The target is a bacteriocin immunity protein from Ligilactobacillus.

Target sequence: MMMKWFADNQERAQNALQILNALYSSFTEKPIKDLILRYINELKAPHIPVSNILNTFNLEAAKCLRENSISLTAEQLSKFKRLRALSNIKYGSSI

Starting minibinder sequence: SLSSPEVKAALRLLKTFEELAKEDPEAAFEFLDSNIENAAEEGDIFTMVVVAMMADKFYNAVKDKPELKERAKKKFSEKLKEMGLED

Predicted starting complex, target first:
Amino acid sequence: MMMKWFADNQERAQNALQILNALYSSFTEKPIKDLILRYINELKAPHIPVSNILNTFNLEAAKCLRENSISLTAEQLSKFKRLRALSNIKYGSSI
Amino acid sequence: SLSSPEVKAALRLLKTFEELAKEDPEAAFEFLDSNIENAAEEGDIFTMVVVAMMADKFYNAVKDKPELKERAKKKFSEKLKEMGLED
């Protein structure tokens, strides 16, 4: 019971890290790369629920892209969509 | 991690909206509809991400109301796809 919740939260963090590492490598712009790296480090040692970290990242990334006039490739957009979907998964909850 | 004031305000809005959707789902539906229309007109990436996340919160909040959930998915998913926020 408690072990399943912990394992599910760890799985979400690992999936998010895989996507964030790919996003990091795909950008050349320093502001978005610095932001992604900060959240990679946060996910390695989370102090709050992983879904909250991902929700905050989604918004901070959108703000960063706007402020720096960064256009996304189709591949980058797809990865951001996957991160948003990942933040909405309800591990261990009944429906 | 430290979030900017604008992001903190958006997170607070999303939390408040989620509670509204549970307490008064018809009011939440209309509020979301208005926000999606405004986001589509404005074209701002940040506002668009906020309304996409609001839609996610709404779908979850009304999961036990199948008619309303289906109406919401029909109305909002098509618009969100047009905005590039869904496949």

All structures and outcomes here are computed rather than measured, with the effect of each mutation inferred from a prediction of the complex.

What does L14I+D44E do to the starting design?

Predicted affinity rises, and this candidate becomes the baseline. In a binder loop, Glu44 keeps the salt bridge that Asp44 makes with target Arg66, and its longer side chain also packs against that arginine. Position 14, in the binder's first helix, only grazes target Leu59 as either leucine or isoleucine. Binder Ile45 gains contact with target Ala62. The extra packing may help, but the effects of the two mutations cannot be separated.

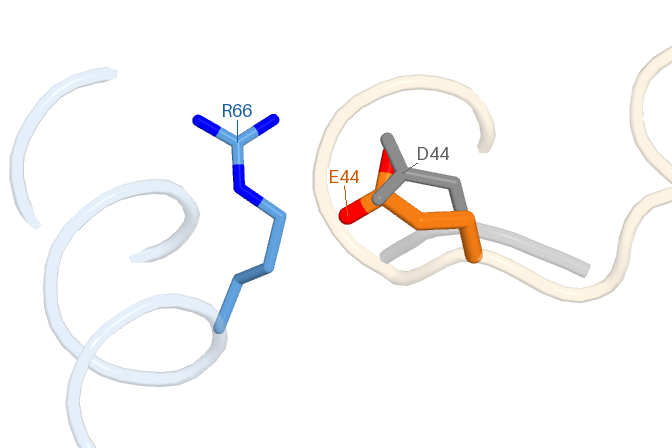
D44E beside target Arg66, with the old side chain in gray, the new one in orange and the target's residues in blue. Here and below, any dashes link polar atoms that lie close in one sampled model; some don't hold up in repeat predictions, and the text doesn't count them.

How does K15R+K63E compare with that baseline?

It is computed to be about neutral, so the baseline stands. Neither binder position 15, in the first helix, nor 63, in a loop, has a consistent partner on the target before or after. A hydrogen bond to target Asn88 passes from binder Asp56 to Asn60, which may be a roughly even trade.

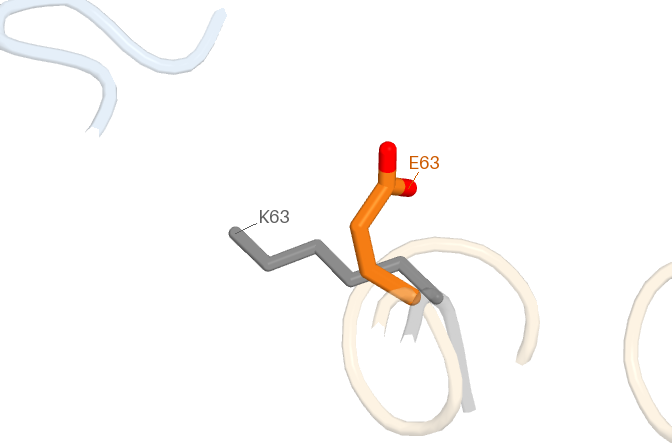
The binder's K63E mutation, with no target residue near enough to draw.

What happens with S34K+E44D?

The pair is computed to be favorable and is carried forward. Returning binder position 44 to aspartate gives up the packing against target Arg66 but preserves the salt bridge. Position 34, in the second helix, makes no lasting target contact as serine or lysine. The contacts do not explain the gain, though they suggest that either acidic side chain can serve at 44.

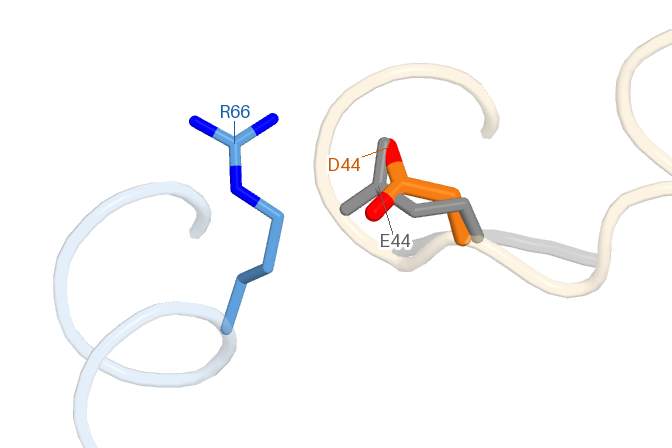
E44D shown with target Arg66.

And if the binder's C-terminal tail takes E86K+D87A?

Predicted affinity falls sharply, and both mutations are dropped. In the baseline, binder Glu86 makes a backbone hydrogen bond to target Lys81, and Asp87 forms a salt bridge with it. Both links disappear, leaving Ala87 just brushing target Leu72 and Leu77. Binder Leu85 also loses its backbone hydrogen bond to target Arg84. Removing two negative charges and adding a positive one probably releases the tail from this basic patch.

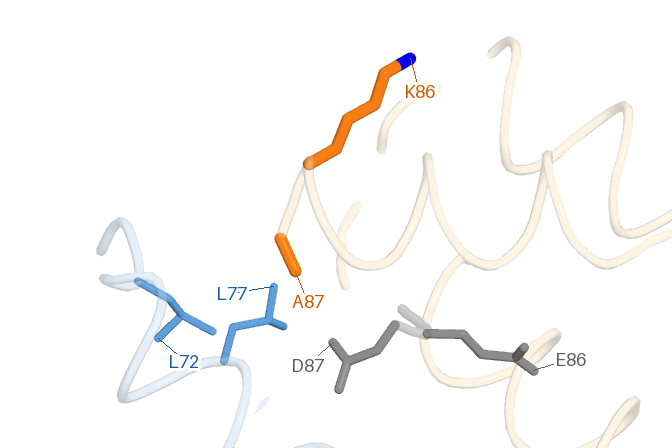
E86K+D87A with target Leu72 and Leu77, the old binder laid onto the new pose.

What comes of S1F+L2Y+S3H+I14N?

This candidate is expected to be a weaker binder and is set aside. In the binder's opening loop, Phe1 gains packing against target Arg38, Tyr39 and Glu42, while His3 meets target Thr56 and hydrogen bonds to Glu60. However, Tyr2 gives up the contacts Leu2 makes with Tyr39 and Glu42, binder Ser4 loses a hydrogen bond to Glu60, and Asn14 no longer reaches target Leu59. The new contacts apparently fail to offset the losses, although no single mutation can be blamed.

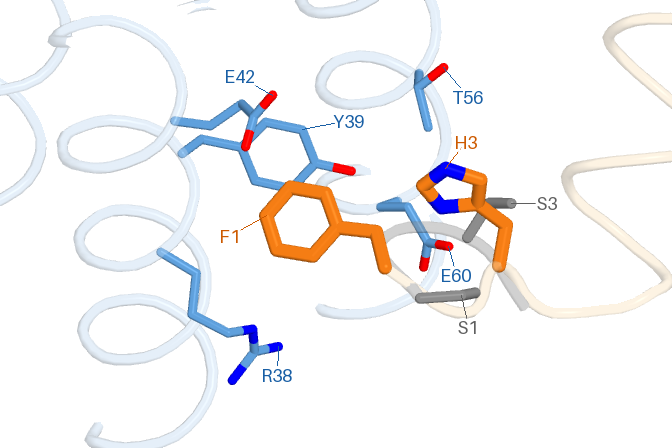
S1F+S3H among target Arg38, Tyr39, Glu42, Thr56 and Glu60.

How does the binder fare with F46E+E86Y?

The combination is computed to be strongly unfavorable, leaving the baseline unchanged. Binder Phe46, in the third helix, lies against target Leu59, Ala62, Lys63 and Arg66. Glutamate there forms a salt bridge with Arg66 but loses Leu59. In the tail, Tyr86 lacks the backbone hydrogen bond to target Lys81. Either mutation could be costly, but a charge pair seems a poor substitute for a ring covering nonpolar surface.

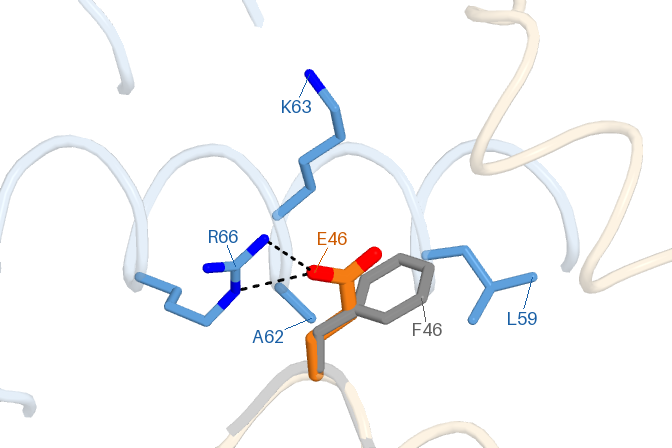
F46E facing target Leu59, Ala62, Lys63 and Arg66.

What is the effect of L2S+K15R+E18K+K63E?

The result is expected to be a stronger binder, and all four mutations join the baseline. Binder Lys63 sits close to target Lys90, so glutamate removes a possible repulsion. Ser2 gives up leucine's packing against target Tyr39 and Glu42, while first-helix positions 15 and 18 have no regular target contact. Elsewhere, binder Leu11 picks up target Thr56. Since K15R+K63E is neutral on an earlier baseline, L2S or E18K may contribute, but the contacts leave the cause unclear.

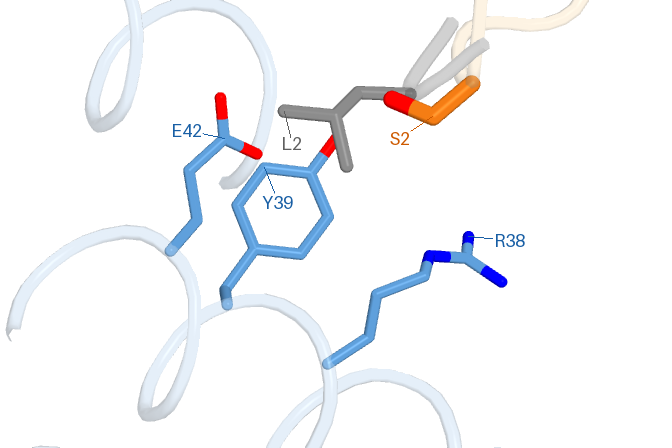
L2S near target Arg38, Tyr39 and Glu42.

Where does L11Y+D44Y lead?

Predicted affinity falls steeply, and the candidate is discarded. In the baseline, Leu11 of the binder's first helix rests against target Asn55, Thr56 and Leu59, and binder Asp44 pairs with target Arg66. The mutated binder cannot be placed reliably on the target, so its contacts are unknown. Tyrosine may be too bulky at 11, and it cannot supply the negative charge at 44.

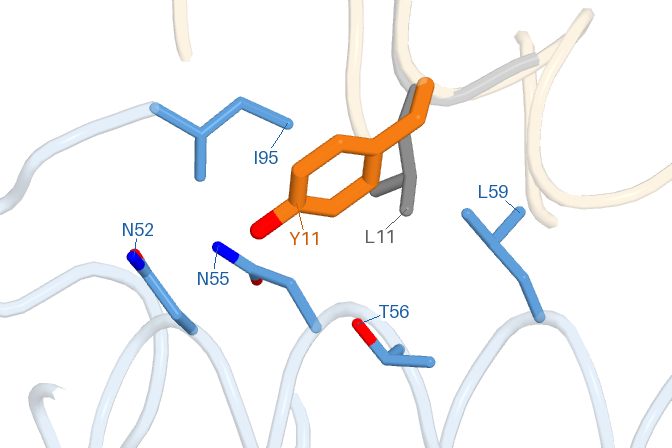
L11Y with target Asn52, Asn55, Thr56, Leu59 and Ile95.

What about L11H on its own?

It is computed to be highly unfavorable, so leucine stays. Binder His11 still touches target Asn55, Thr56 and Leu59, and even adds a hydrogen bond to Thr56, so lost contacts do not account for the result. A likely reason is that this site suits an aliphatic side chain: burying a polar ring means stripping water from it, a cost that a hydrogen bond may not repay.

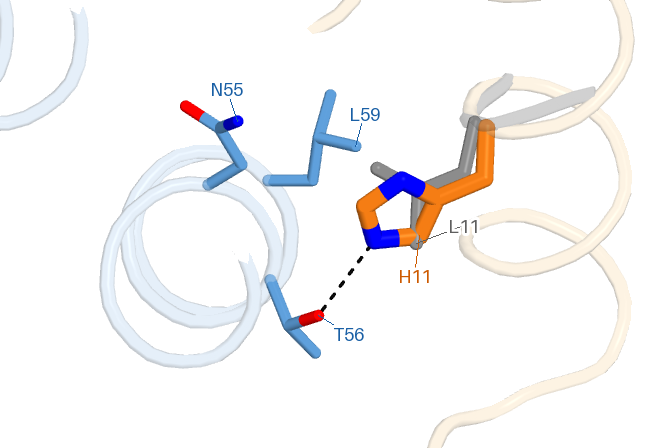
L11H against target Asn55, Thr56 and Leu59.

How does K57Q affect the design?

Predicted affinity is essentially unchanged, and the baseline keeps lysine. From the binder's third helix, Lys57 only skims target Asn55 and Asn88, whereas Gln57 packs against Ile95 at the end of the target chain. Chain ends are often mobile, which may explain why this contact brings no clear benefit.

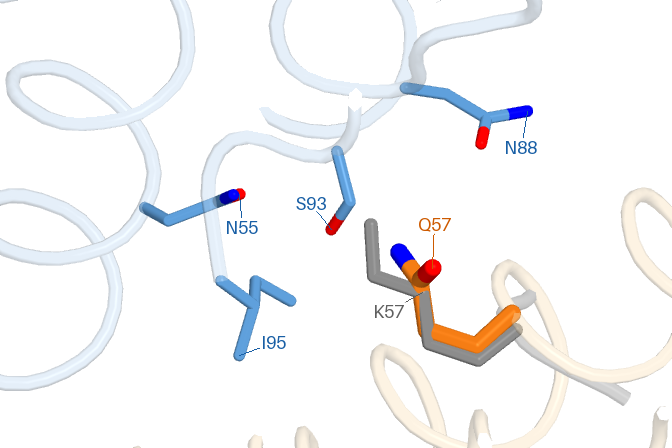
K57Q alongside target Asn55, Asn88, Ser93 and Ile95.

What follows from S2T+F46K?

This candidate is expected to be a much weaker binder and is not kept. No dependable bound arrangement emerges, so only the old contacts offer clues. Binder Ser2 is marginal to the interface, while Phe46 covers target Leu59, Ala62, Lys63 and Arg66. Lysine would remove that ring and bring a positive charge near two basic target residues, making F46K the likelier cause, though it is not tested alone.

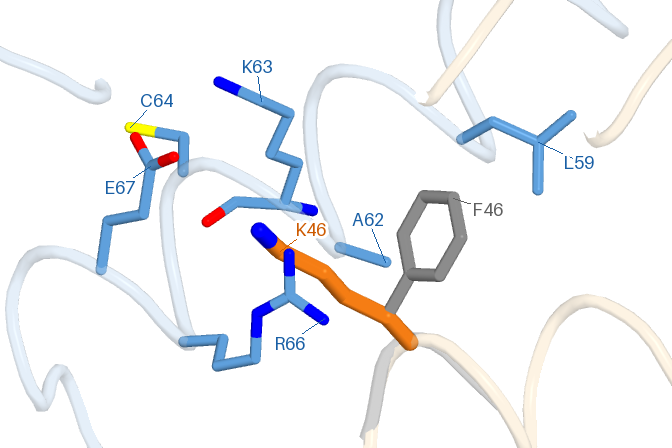
F46K laid onto the earlier design's pose, with target Leu59, Ala62, Lys63, Cys64, Arg66 and Glu67.

How does V7I+D56L+N60H+L85K turn out?

The set is computed to be very unfavorable, and none of it is retained. All four binder positions have partners in the baseline. Val7, in the first helix, contacts target Leu59 and Glu60. In the third helix, Asp56 forms a salt bridge with target Arg84 and Asn60 hydrogen bonds to target Asn88, while the backbone of tail residue Leu85 bonds to Arg84. The new complex is too uncertain to interpret. Leucine at 56 cannot form the salt bridge, but any of the mutations might contribute.

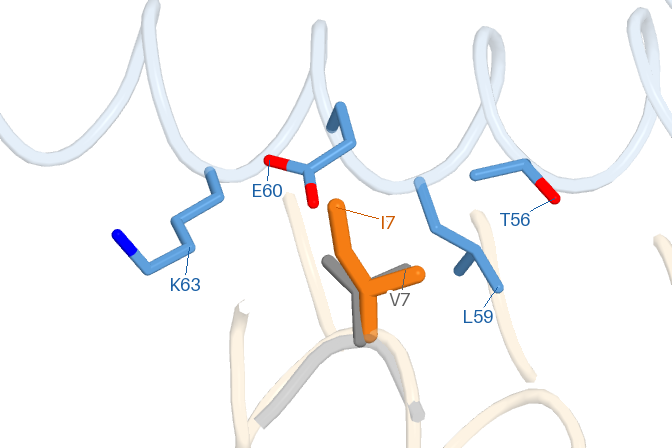
V7I laid onto the earlier design's pose, with target Thr56, Leu59, Glu60 and Lys63.

What does F46I do by itself?

Predicted affinity falls a long way, so Phe46 remains. Isoleucine keeps contact with target Ala62, Lys63 and Arg66 but misses Leu59, and new packing of binder Ile45 against target Ala62 and Leu65 does not compensate. Here position 46 is isolated, and being hydrophobic is evidently not enough. The reach and flat face of phenylalanine probably matter, consistent with the glutamate and lysine candidates.

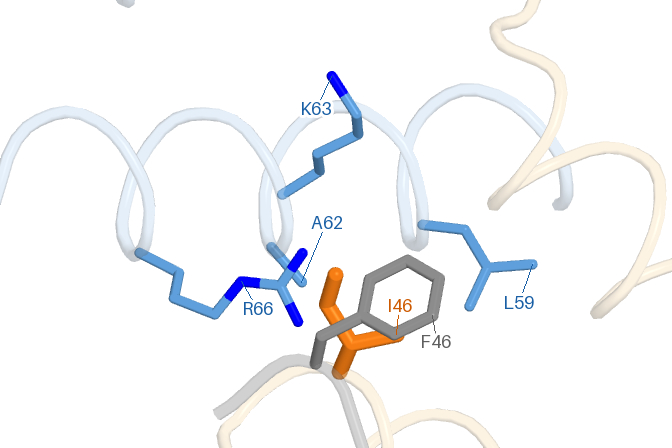
F46I next to target Leu59, Ala62, Lys63 and Arg66.

And what of G84A?

The mutation is computed to make little difference and is not adopted. In the binder's final loop, the added methyl group turns a glancing touch on target Leu77 into a packing contact. So small a gain at the edge of the interface may be worth little, or may be offset by the loss of glycine's backbone freedom.

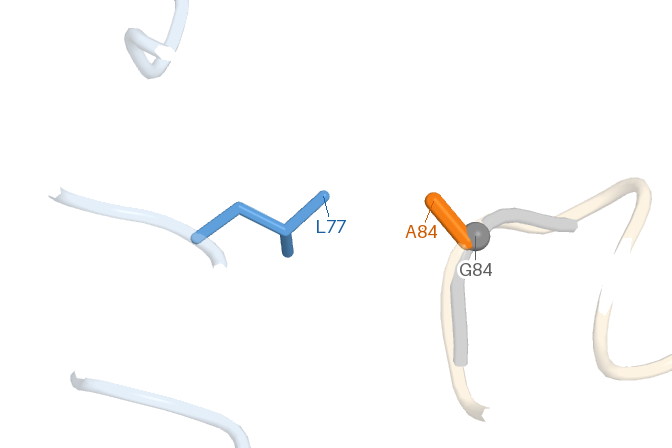
G84A beside target Leu77.

How does the interface respond to A10D+I45V?

Predicted affinity falls, and the baseline holds. Binder Ala10, in the first helix, sits against target Leu59, which Asp10 hardly reaches. Val45, in the third helix, preserves isoleucine's contact with target Arg66, and binder Val49 gains contact with Leu59. Placing a carboxylate beside that nonpolar target residue is a plausible penalty, though the smaller side chain at 45 could share the responsibility.

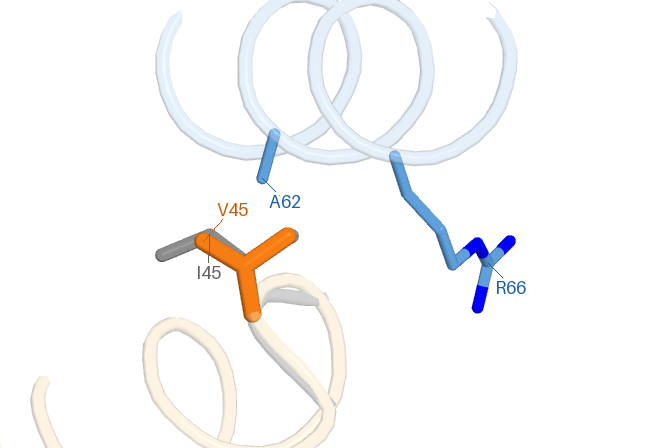
I45V with target Ala62 and Arg66.

What changes with S2Q+D44H?

A far weaker binder is expected, and neither mutation goes forward. Binder position 2 remains peripheral, with Gln2 just grazing target Glu60. His44 packs against target Arg66 but lacks aspartate's salt bridge, while binder Leu11 and Val49 lose contact with target Thr56 and Asn58, respectively. Together with the tyrosine candidate, this points to a preference for negative charge at 44, although each of those replacements comes with a second mutation.

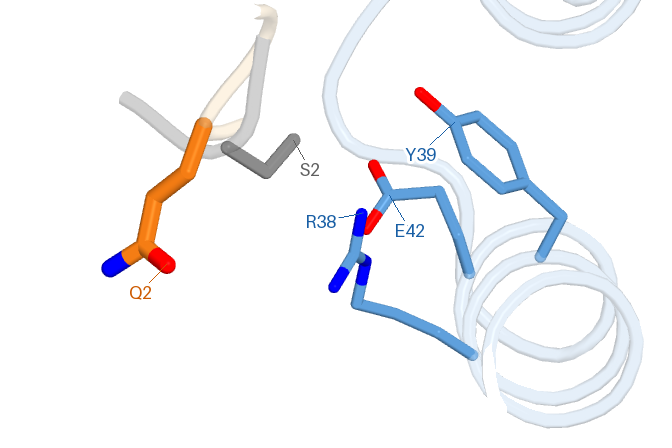
S2Q near target Arg38, Tyr39 and Glu42.

What is the outcome of E30N?

It is computed to be favorable and enters the baseline. Binder position 30, in the second helix, has no persistent target contact as glutamate or asparagine. Elsewhere, binder Ser4 regains a hydrogen bond to target Glu60 and Ile45 again meets target Ala62, while Leu11 loses target Thr56. The effect appears indirect, perhaps through overall charge or a small shift of the helices, and the contacts do not settle it.

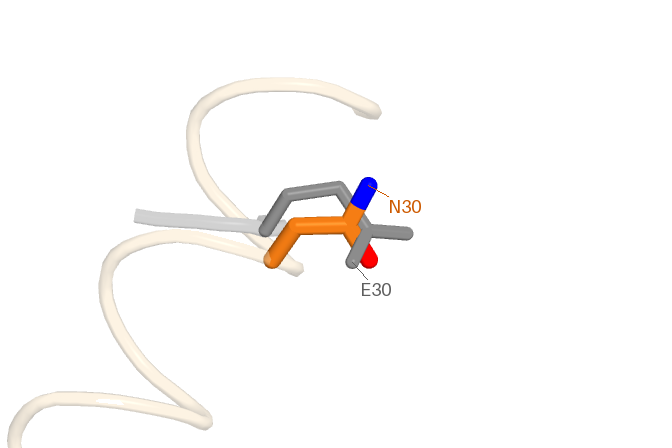
The binder's E30N mutation, with no target residue near enough to draw.

Which design comes out best overall?

The E30N candidate does, and it is expected to be a much stronger binder than the starting design. It carries L2S+L14I+K15R+E18K+E30N+S34K+K63E, with position 44 back at its original aspartate.

Final sequence: SSSSPEVKAALRLIRTFKELAKEDPEAAFNFLDKNIENAAEEGDIFTMVVVAMMADKFYNAVEDKPELKERAKKKFSEKLKEMGLED

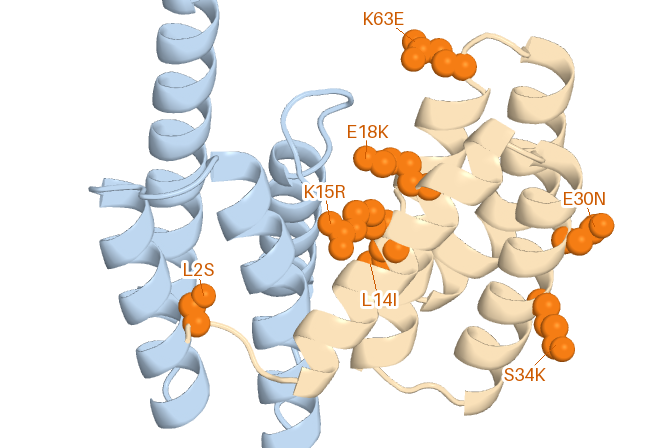
The whole final complex, with the target in pale blue, the binder in pale orange and the side chains that differ from the start as orange spheres.

What does this target want from a binder?

The predictions favor close nonpolar packing around target Leu59 and Ala62, supplied by binder Val7, Ala10, Leu11, Ile45, Phe46, Val49 and Met53. The clearest preferences, each supported by a single mutation, are for phenylalanine's ring at 46 and leucine's aliphatic side chain at 11. Grouped mutations also suggest keeping position 10 small and nonpolar.

Around that patch, the predictions favor acidic binder residues opposite the target's basic ones: aspartate or glutamate at 44 for Arg66, Asp56 for Arg84 and Asp87 for Lys81, though this evidence comes from combined mutations. In the final model, binder Glu63 also pairs with target Lys90, and binder Ile14, Arg15, Lys18 and Lys57 gather around target Ile95, but the value of these contacts is unclear.

The changes to avoid are polar or charged side chains against target Leu59, replacement of the ring at 46, and removal of the acidic anchors. An added hydrogen bond or salt bridge does not rescue the candidates that disturb the nonpolar center. Every gain in predicted affinity leaves that center's residues and the salt bridges in place, and comes from mutations at the rim of the interface or away from it.